Student: The target is bacterial serine O-acetyltransferase, with this sequence: MLWLLSTLYGIQIHRKTKIGAGLKLNHGTCIIINGTAILGKNVTLHQFTTIGSWKNKAAIIGDNVIIGPRCSIVENVKIGNDVIIGAGSVVVNDLVDGSTAVGNPARVIKIYNKRI

The starting minibinder is: SNMMERVNAKNKEEMEKWIKKKMAELAKSPKISKEELEELYQIFQEMVEKEDYNFYFIAPMPQ

Tutor: All structures and effects on binding here are computed, not measured, and reflect how a prediction model judges the interface.

Student: Is the design with E13->A predicted to be the better binder?

Tutor: No, it is predicted to be comparable. Position 13 lies in the binder's first helix, and neither glutamate nor alanine there holds a contact with the target. The starting sequence remains our template, the best design so far, on which substitutions are made.

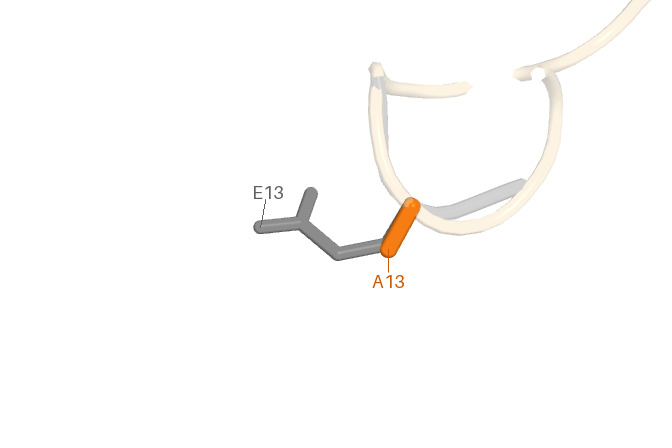
E13->A, with the old side chain gray and the new one orange; target residues, blue in close-ups, are too distant to appear here. Each close-up shows one of several predicted models, with close polar atoms joined by dashes; the description keeps to bonds found in a majority of the models.

Student: What's the binding verdict on I43->L?

Tutor: Indifferent: no real change is predicted. In the binder's second helix, I43 only grazes the target's I32 and T50. Leucine rests more fully against I32, but this reshaping of a hydrophobic side chain brings no evident benefit, so the template keeps I43.

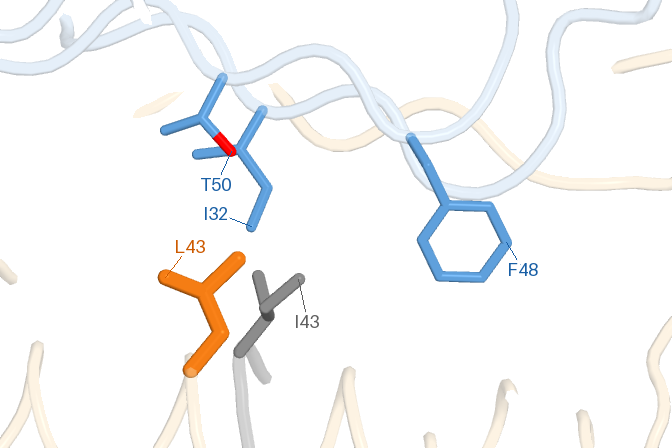
I43->L, with target residues I32, F48 and T50.

Student: What's the binding outcome of N2->L with F57->D?

Tutor: A large predicted reduction. In the template, N2 on the first strand lies against the target's G28, and F57 on the second strand covers the target's C30 and I32. The variant cannot be placed reliably, so its contacts are unknown. Putting a charge against that nonpolar patch is a plausible cause, though this design doesn't separate the substitutions.

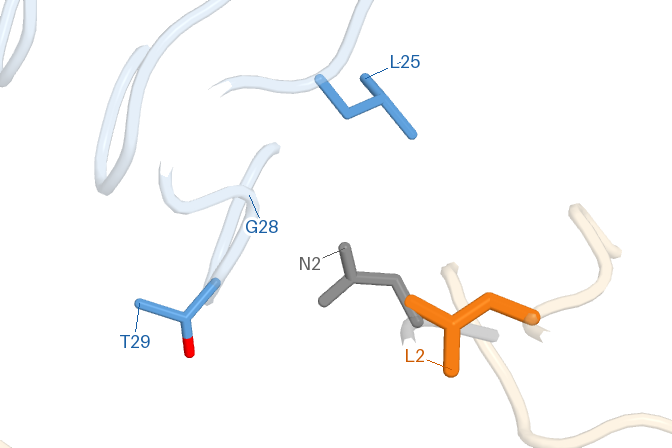
N2->L laid onto the template's pose, with target residues L25, G28 and T29.

Student: Is the design with E39->I and P60->Q expected to bind better?

Tutor: No, it is predicted to be worse. The binder's E39, in the second helix, leans on the target's F48 and forms a salt bridge with its R70; isoleucine does neither. On the second strand, Q60 replaces proline's packing against target T29 with a hydrogen bond from its own backbone. Either substitution could be responsible, and neither is kept.

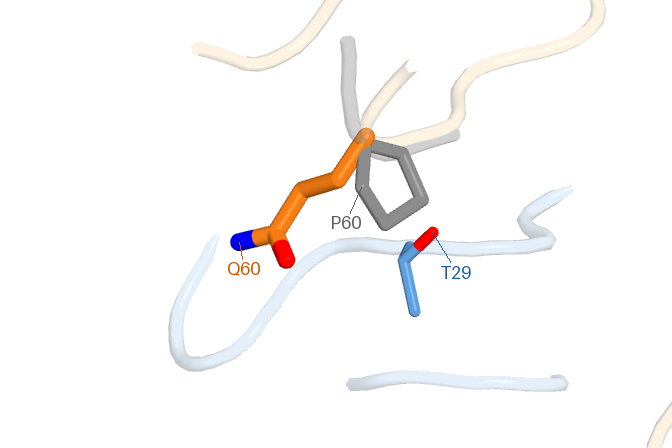
P60->Q beside target T29, with the old binder laid onto the new pose.

Student: What's the verdict on E39->W, F55->I and F57->Y?

Tutor: Unfavorable: weaker predicted binding. Tryptophan gives up the salt bridge and only brushes target R70. On the second strand, I55 still meets target I32, while Y57 keeps target C30 but loses I32. Tyrosine's hydroxyl may suit that greasy patch poorly, but the blame could be shared. The template stands.

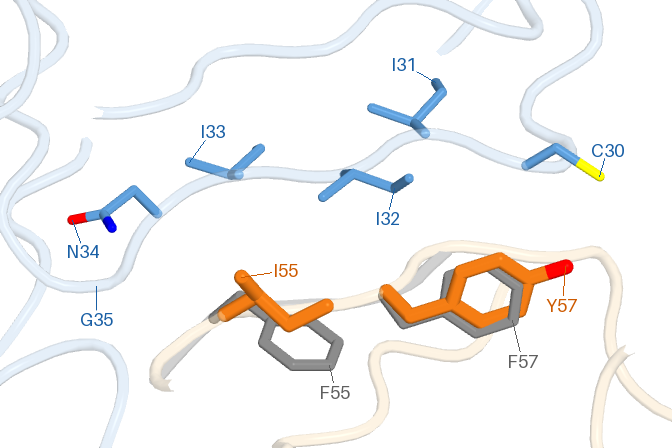
F55->I and F57->Y, with the target stretch from C30 to G35.

Student: How does binding come out with I43->L and Y56->Q?

Tutor: No meaningful shift is predicted, and the template is unchanged. L43 skims the target's F48 and T50. On the second strand, Q56 loses the ring's packing against target I19 and I33 but preserves the backbone hydrogen bond with I33. This suggests that strand pairing matters more here than the ring.

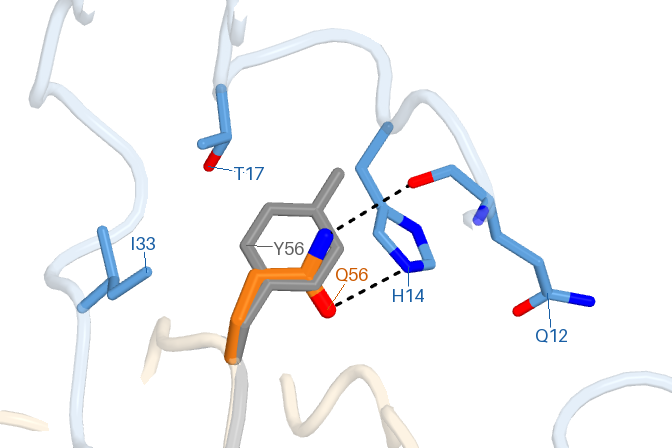
Y56->Q, with the old binder laid onto the new pose and target residues Q12, H14, T17 and I33.

Student: Is the F55->N and F57->L variant predicted to be the better binder?

Tutor: No, it is predicted to be far worse. Both phenylalanines rest on target I32 in the template. Without them the binder shifts: N55 pairs with the backbone of target G35, while L57 pairs with target I33 and touches T17. The hydrogen bond from binder D52 to target N34 also disappears. The rings probably help hold the strand in register, and both stay.

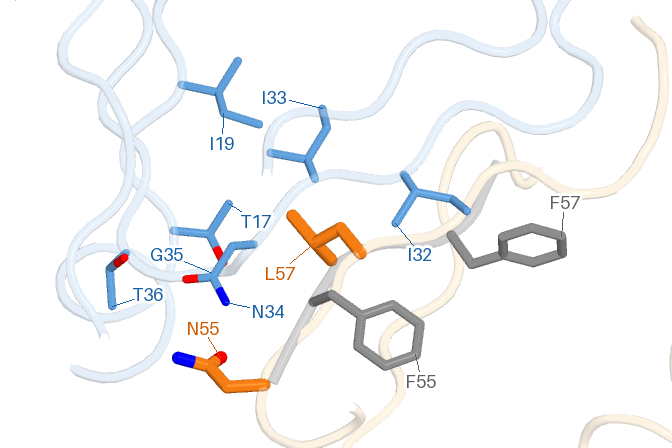
F55->N and F57->L, with target residues including T17, I32, I33 and G35.

Student: What's the binding verdict on I43->Y with Y56->S?

Tutor: Unfavorable: much weaker predicted binding, with no trustworthy pose from which to read new contacts. Tyrosine might crowd the space near target I32 and T50, and serine would offer little to target I19 and I33. Since glutamine is tolerated at binder position 56, losing that ring alone seems an insufficient explanation. Neither substitution is kept.

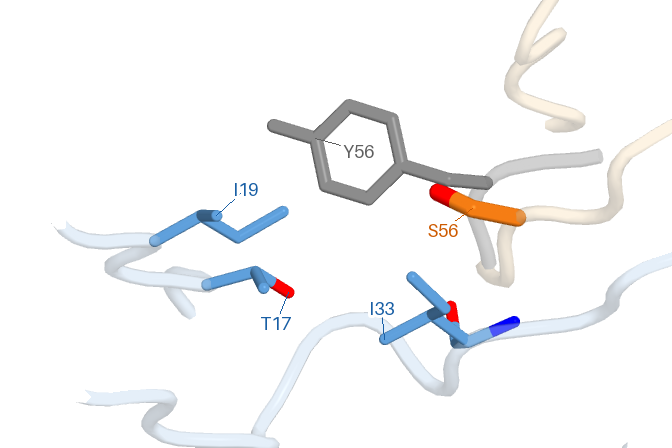
Y56->S laid onto the template's pose, with target residues T17, I19 and I33.

Student: What's the binding outcome of A59->G?

Tutor: A predicted improvement. A59, on the second strand, lightly brushes the target's G28, T29 and C30, and glycine still brushes the latter two. Elsewhere, binder N2 trades packing on G28 for a hydrogen bond to its backbone, and binder P60 leaves T29. Glycine's flexibility may let the strand settle, though the contacts give no clear explanation. This design becomes the template.

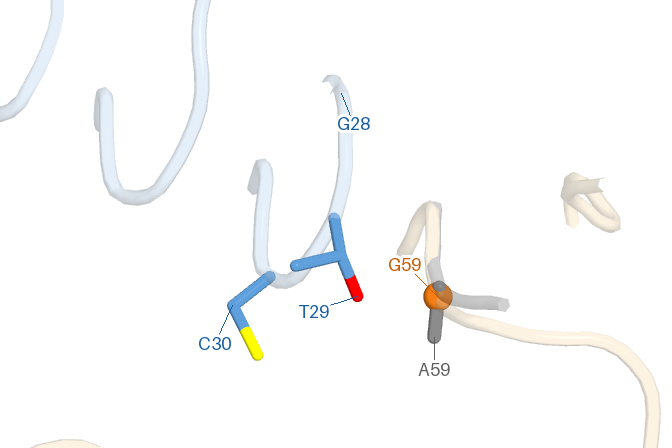
A59->G, with target residues G28, T29 and C30.

Student: Is the design with N2->L, E36->D and K50->R predicted to bind better?

Tutor: Yes, it is predicted to be better. L2 exchanges the hydrogen bond to target G28 for packing against G28 and T29. In the second helix, D36 keeps glutamate's contact with target F48 and adds a salt bridge to R70. Further along, where K50 has no lasting contact, R50 hydrogen-bonds to the backbone of target S53 and lies against W54 and V74, a role that suits arginine's broad, flat tip.

The binder's D52 also gains contacts with target G52 and S53. No single substitution can take the credit, and all three enter the template.

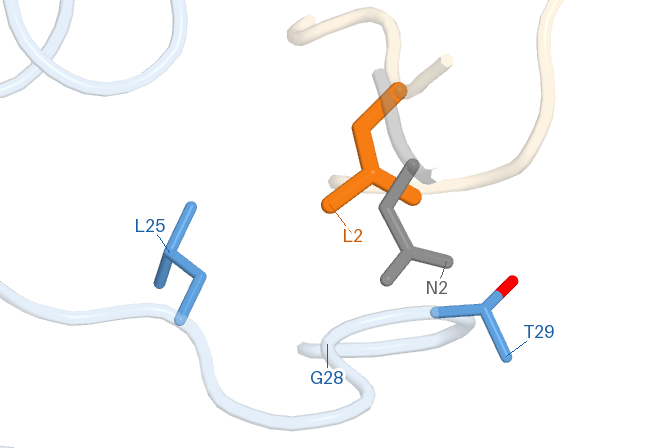
N2->L, with target residues L25, G28 and T29.

Student: What's the verdict on M47->E, R50->V and F57->V?

Tutor: Unfavorable: far weaker predicted binding, and the variant has no dependable placement. In the template, M47 from the second helix joins F57 on target I32, while R50 reaches the target's S53, W54 and V74. Glutamate would bring charge to a hydrophobic spot, and the valines are probably too short to replace what is lost. The template stays.

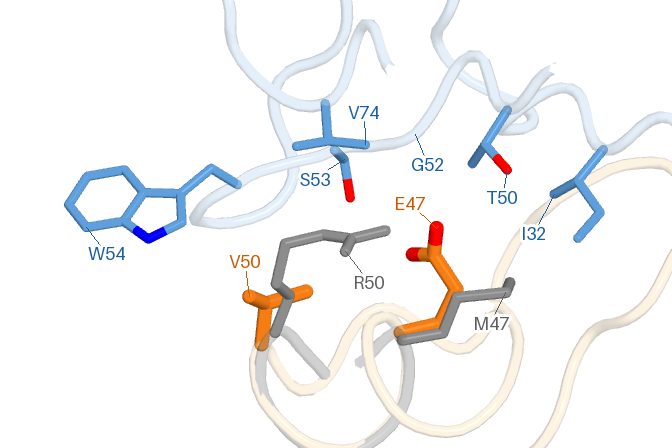
R50->V and M47->E laid onto the template's pose, with target residues including I32, S53, W54 and V74.

Student: What happens to binding with N11->S, E13->A and K20->D?

Tutor: No meaningful shift is computed. Binder position 11 is in a loop, and 13 and 20 are in the first helix. None engages the target before or after, which may be why even a charge reversal is tolerated. They aren't carried forward.

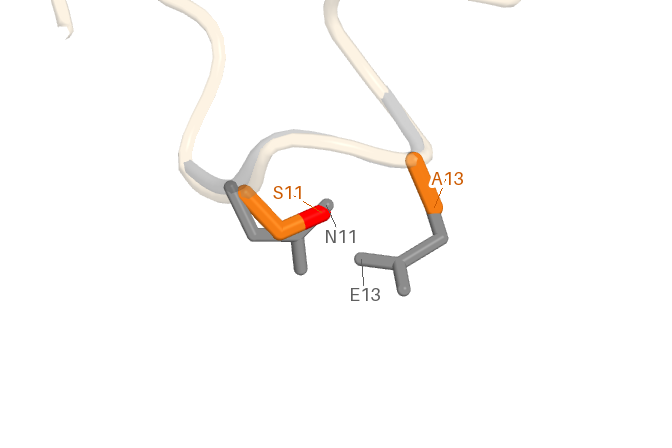
N11->S and E13->A, with no target residue near enough to draw.

Student: Is the D52->E variant predicted to be the better binder?

Tutor: No, it is predicted to be much worse. From the loop before the second strand, D52 hydrogen-bonds to the target's N34 and S53 and nestles against its G52 and S53. Glutamate keeps G52 and S53 but loses N34. Binder N54 also loses its backbone bond to N34, and binder R50 leaves target V74. The charge is the same, so the extra length probably upsets a closely spaced network. D52 stays.

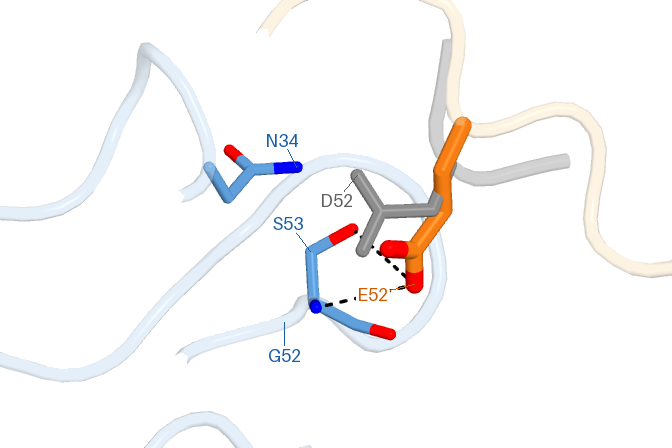
D52->E, with target residues N34, G52 and S53.

Student: What's the binding verdict on R6->H with E35->D?

Tutor: Favorable: stronger predicted binding. Neither position 6 in the first strand nor 35 in the second helix has a persistent target contact, before or after. Binder Y56 gains packing against target G35, but the contacts don't really explain the result. Both substitutions join the template.

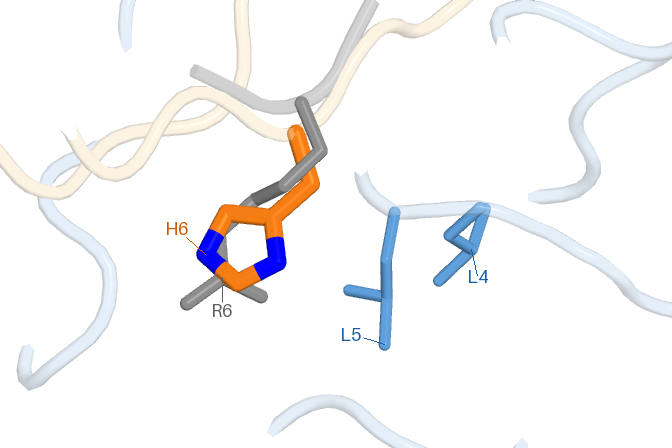
R6->H, with target residues L4 and L5.

Student: What's the outcome of M3->Y with K21->F?

Tutor: A reduction in predicted binding. Neither original residue holds on to the target. Y3, on the first strand, gains a hydrogen bond from its backbone to target Y9, while F21 in the first helix remains unengaged. Binder Y56 loses its contact with target G35. The cause is unclear, and despite the added bond, neither substitution is kept.

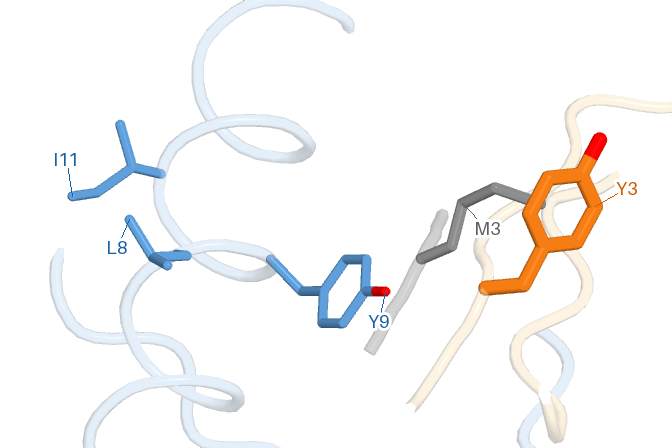
M3->Y, with target residues L8, Y9 and I11.

Student: Is the design with L2->H, D52->G and F55->M expected to bind better?

Tutor: No, it is predicted to be far worse, and the binder changes position. H2 extends leucine's contact with target G28 to L25 and T29 and bonds to G28's backbone, while M55 still meets target I32. Glycine, however, loses all of aspartate's contacts, and binder N54 again lets go of target N34. That fits an important role for D52, though the other substitutions may contribute. The template is unchanged.

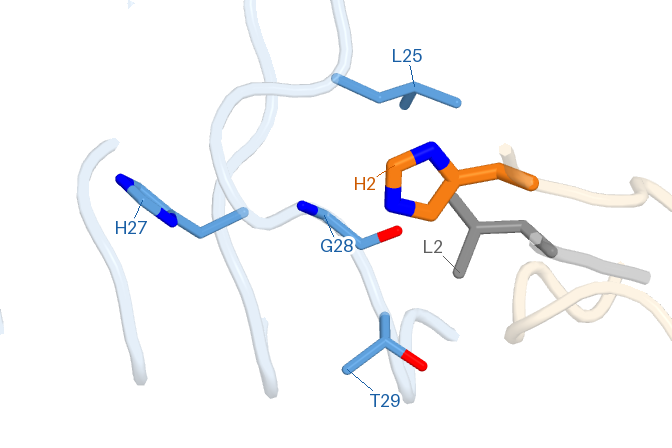
L2->H, with target residues L25, H27, G28 and T29.

Student: What's the verdict on E39->Q with D52->T?

Tutor: Unfavorable: weaker predicted binding. Neutral Q39 loses the salt bridge and only skims target R70. T52 retains just the hydrogen bond to the backbone of target S53, while binder R50 loses S53 and V74, and binder N54 loses target N34. Threonine seems unable to support the network as aspartate does. Neither substitution is adopted.

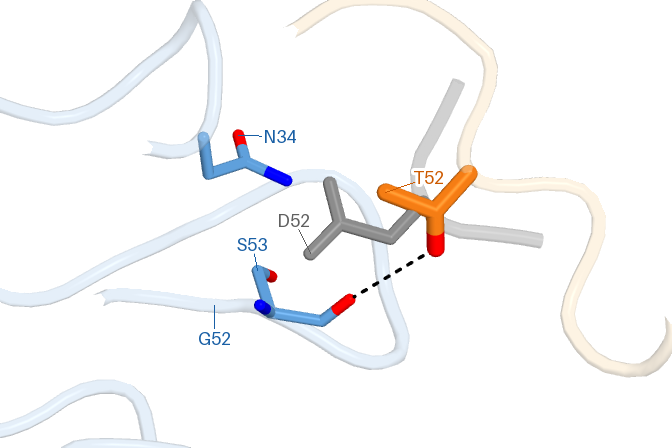
D52->T, with target residues N34, G52 and S53.

Student: What's the binding outcome of E39->N?

Tutor: No meaningful shift is predicted, so the template keeps E39. Asparagine drops the salt bridge to target R70 and makes no stable contact in its place. The bridge thus looks dispensable in this template, perhaps because binder D36 also pairs with R70. That points to D52->T as the likelier cause of the previous result.

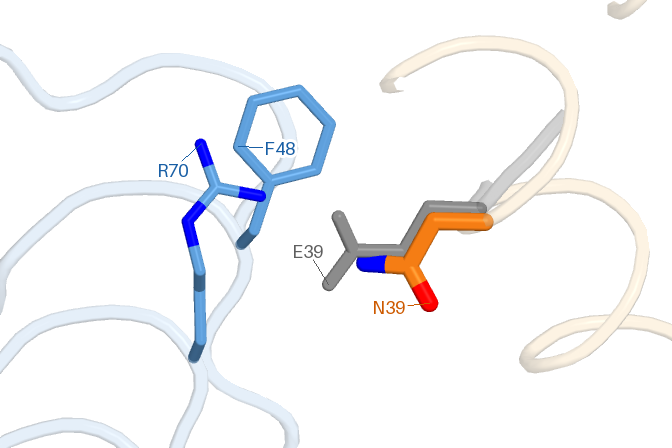
E39->N, with target residues F48 and R70.

Student: Which design is best overall?

Tutor: The one carrying N2->L, R6->H, E35->D, E36->D, K50->R and A59->G. It is predicted to bind far better than the start, with a confidently modelled interface. Its sequence is: SLMMEHVNAKNKEEMEKWIKKKMAELAKSPKISKDDLEELYQIFQEMVEREDYNFYFIGPMPQ

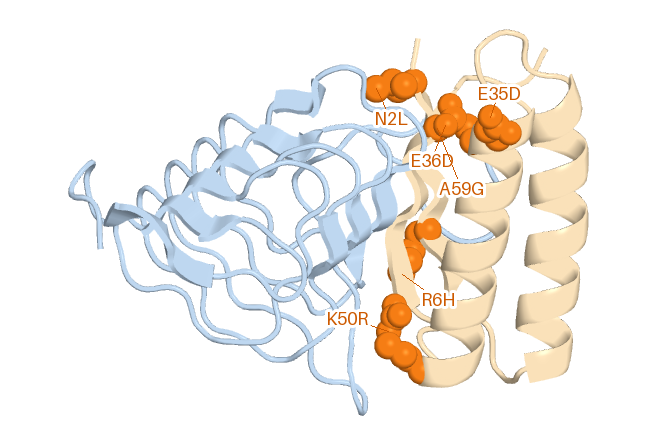
The whole final complex, with the target pale blue, the binder pale orange and side chains that differ from the start as orange spheres.

Student: What does this target want from a binder?

Tutor: The predictions favor a strand that pairs backbone to backbone with the target: binder N54 with G35, Y56 with I33, and I58 with C30 and I31. Around it they favor hydrophobic cover, with binder F44, M47, F55 and F57 on target I32, L40 and F57 on target C30, and I58 on target L25 and I31. At binder position 59, glycine does better than alanine.

The clearest polar preference is aspartate at binder position 52, linking target N34 and S53; even glutamate fares much worse. Leucine at 2 by target G28, aspartate at 36 by target F48 and R70, and arginine at 50 by target S53, W54 and V74 are favored as a group. Binder H6 and D35 help as a pair, for no obvious reason.

There appears to be room to vary binder positions 11, 13 and 20, and to use asparagine at 39, leucine at 43 or glutamine at 56. The predictions argue against replacing D52 and, though only from combined substitutions, against shrinking the phenylalanines at 55 and 57 or placing charge on the target's hydrophobic patch at C30 and I32.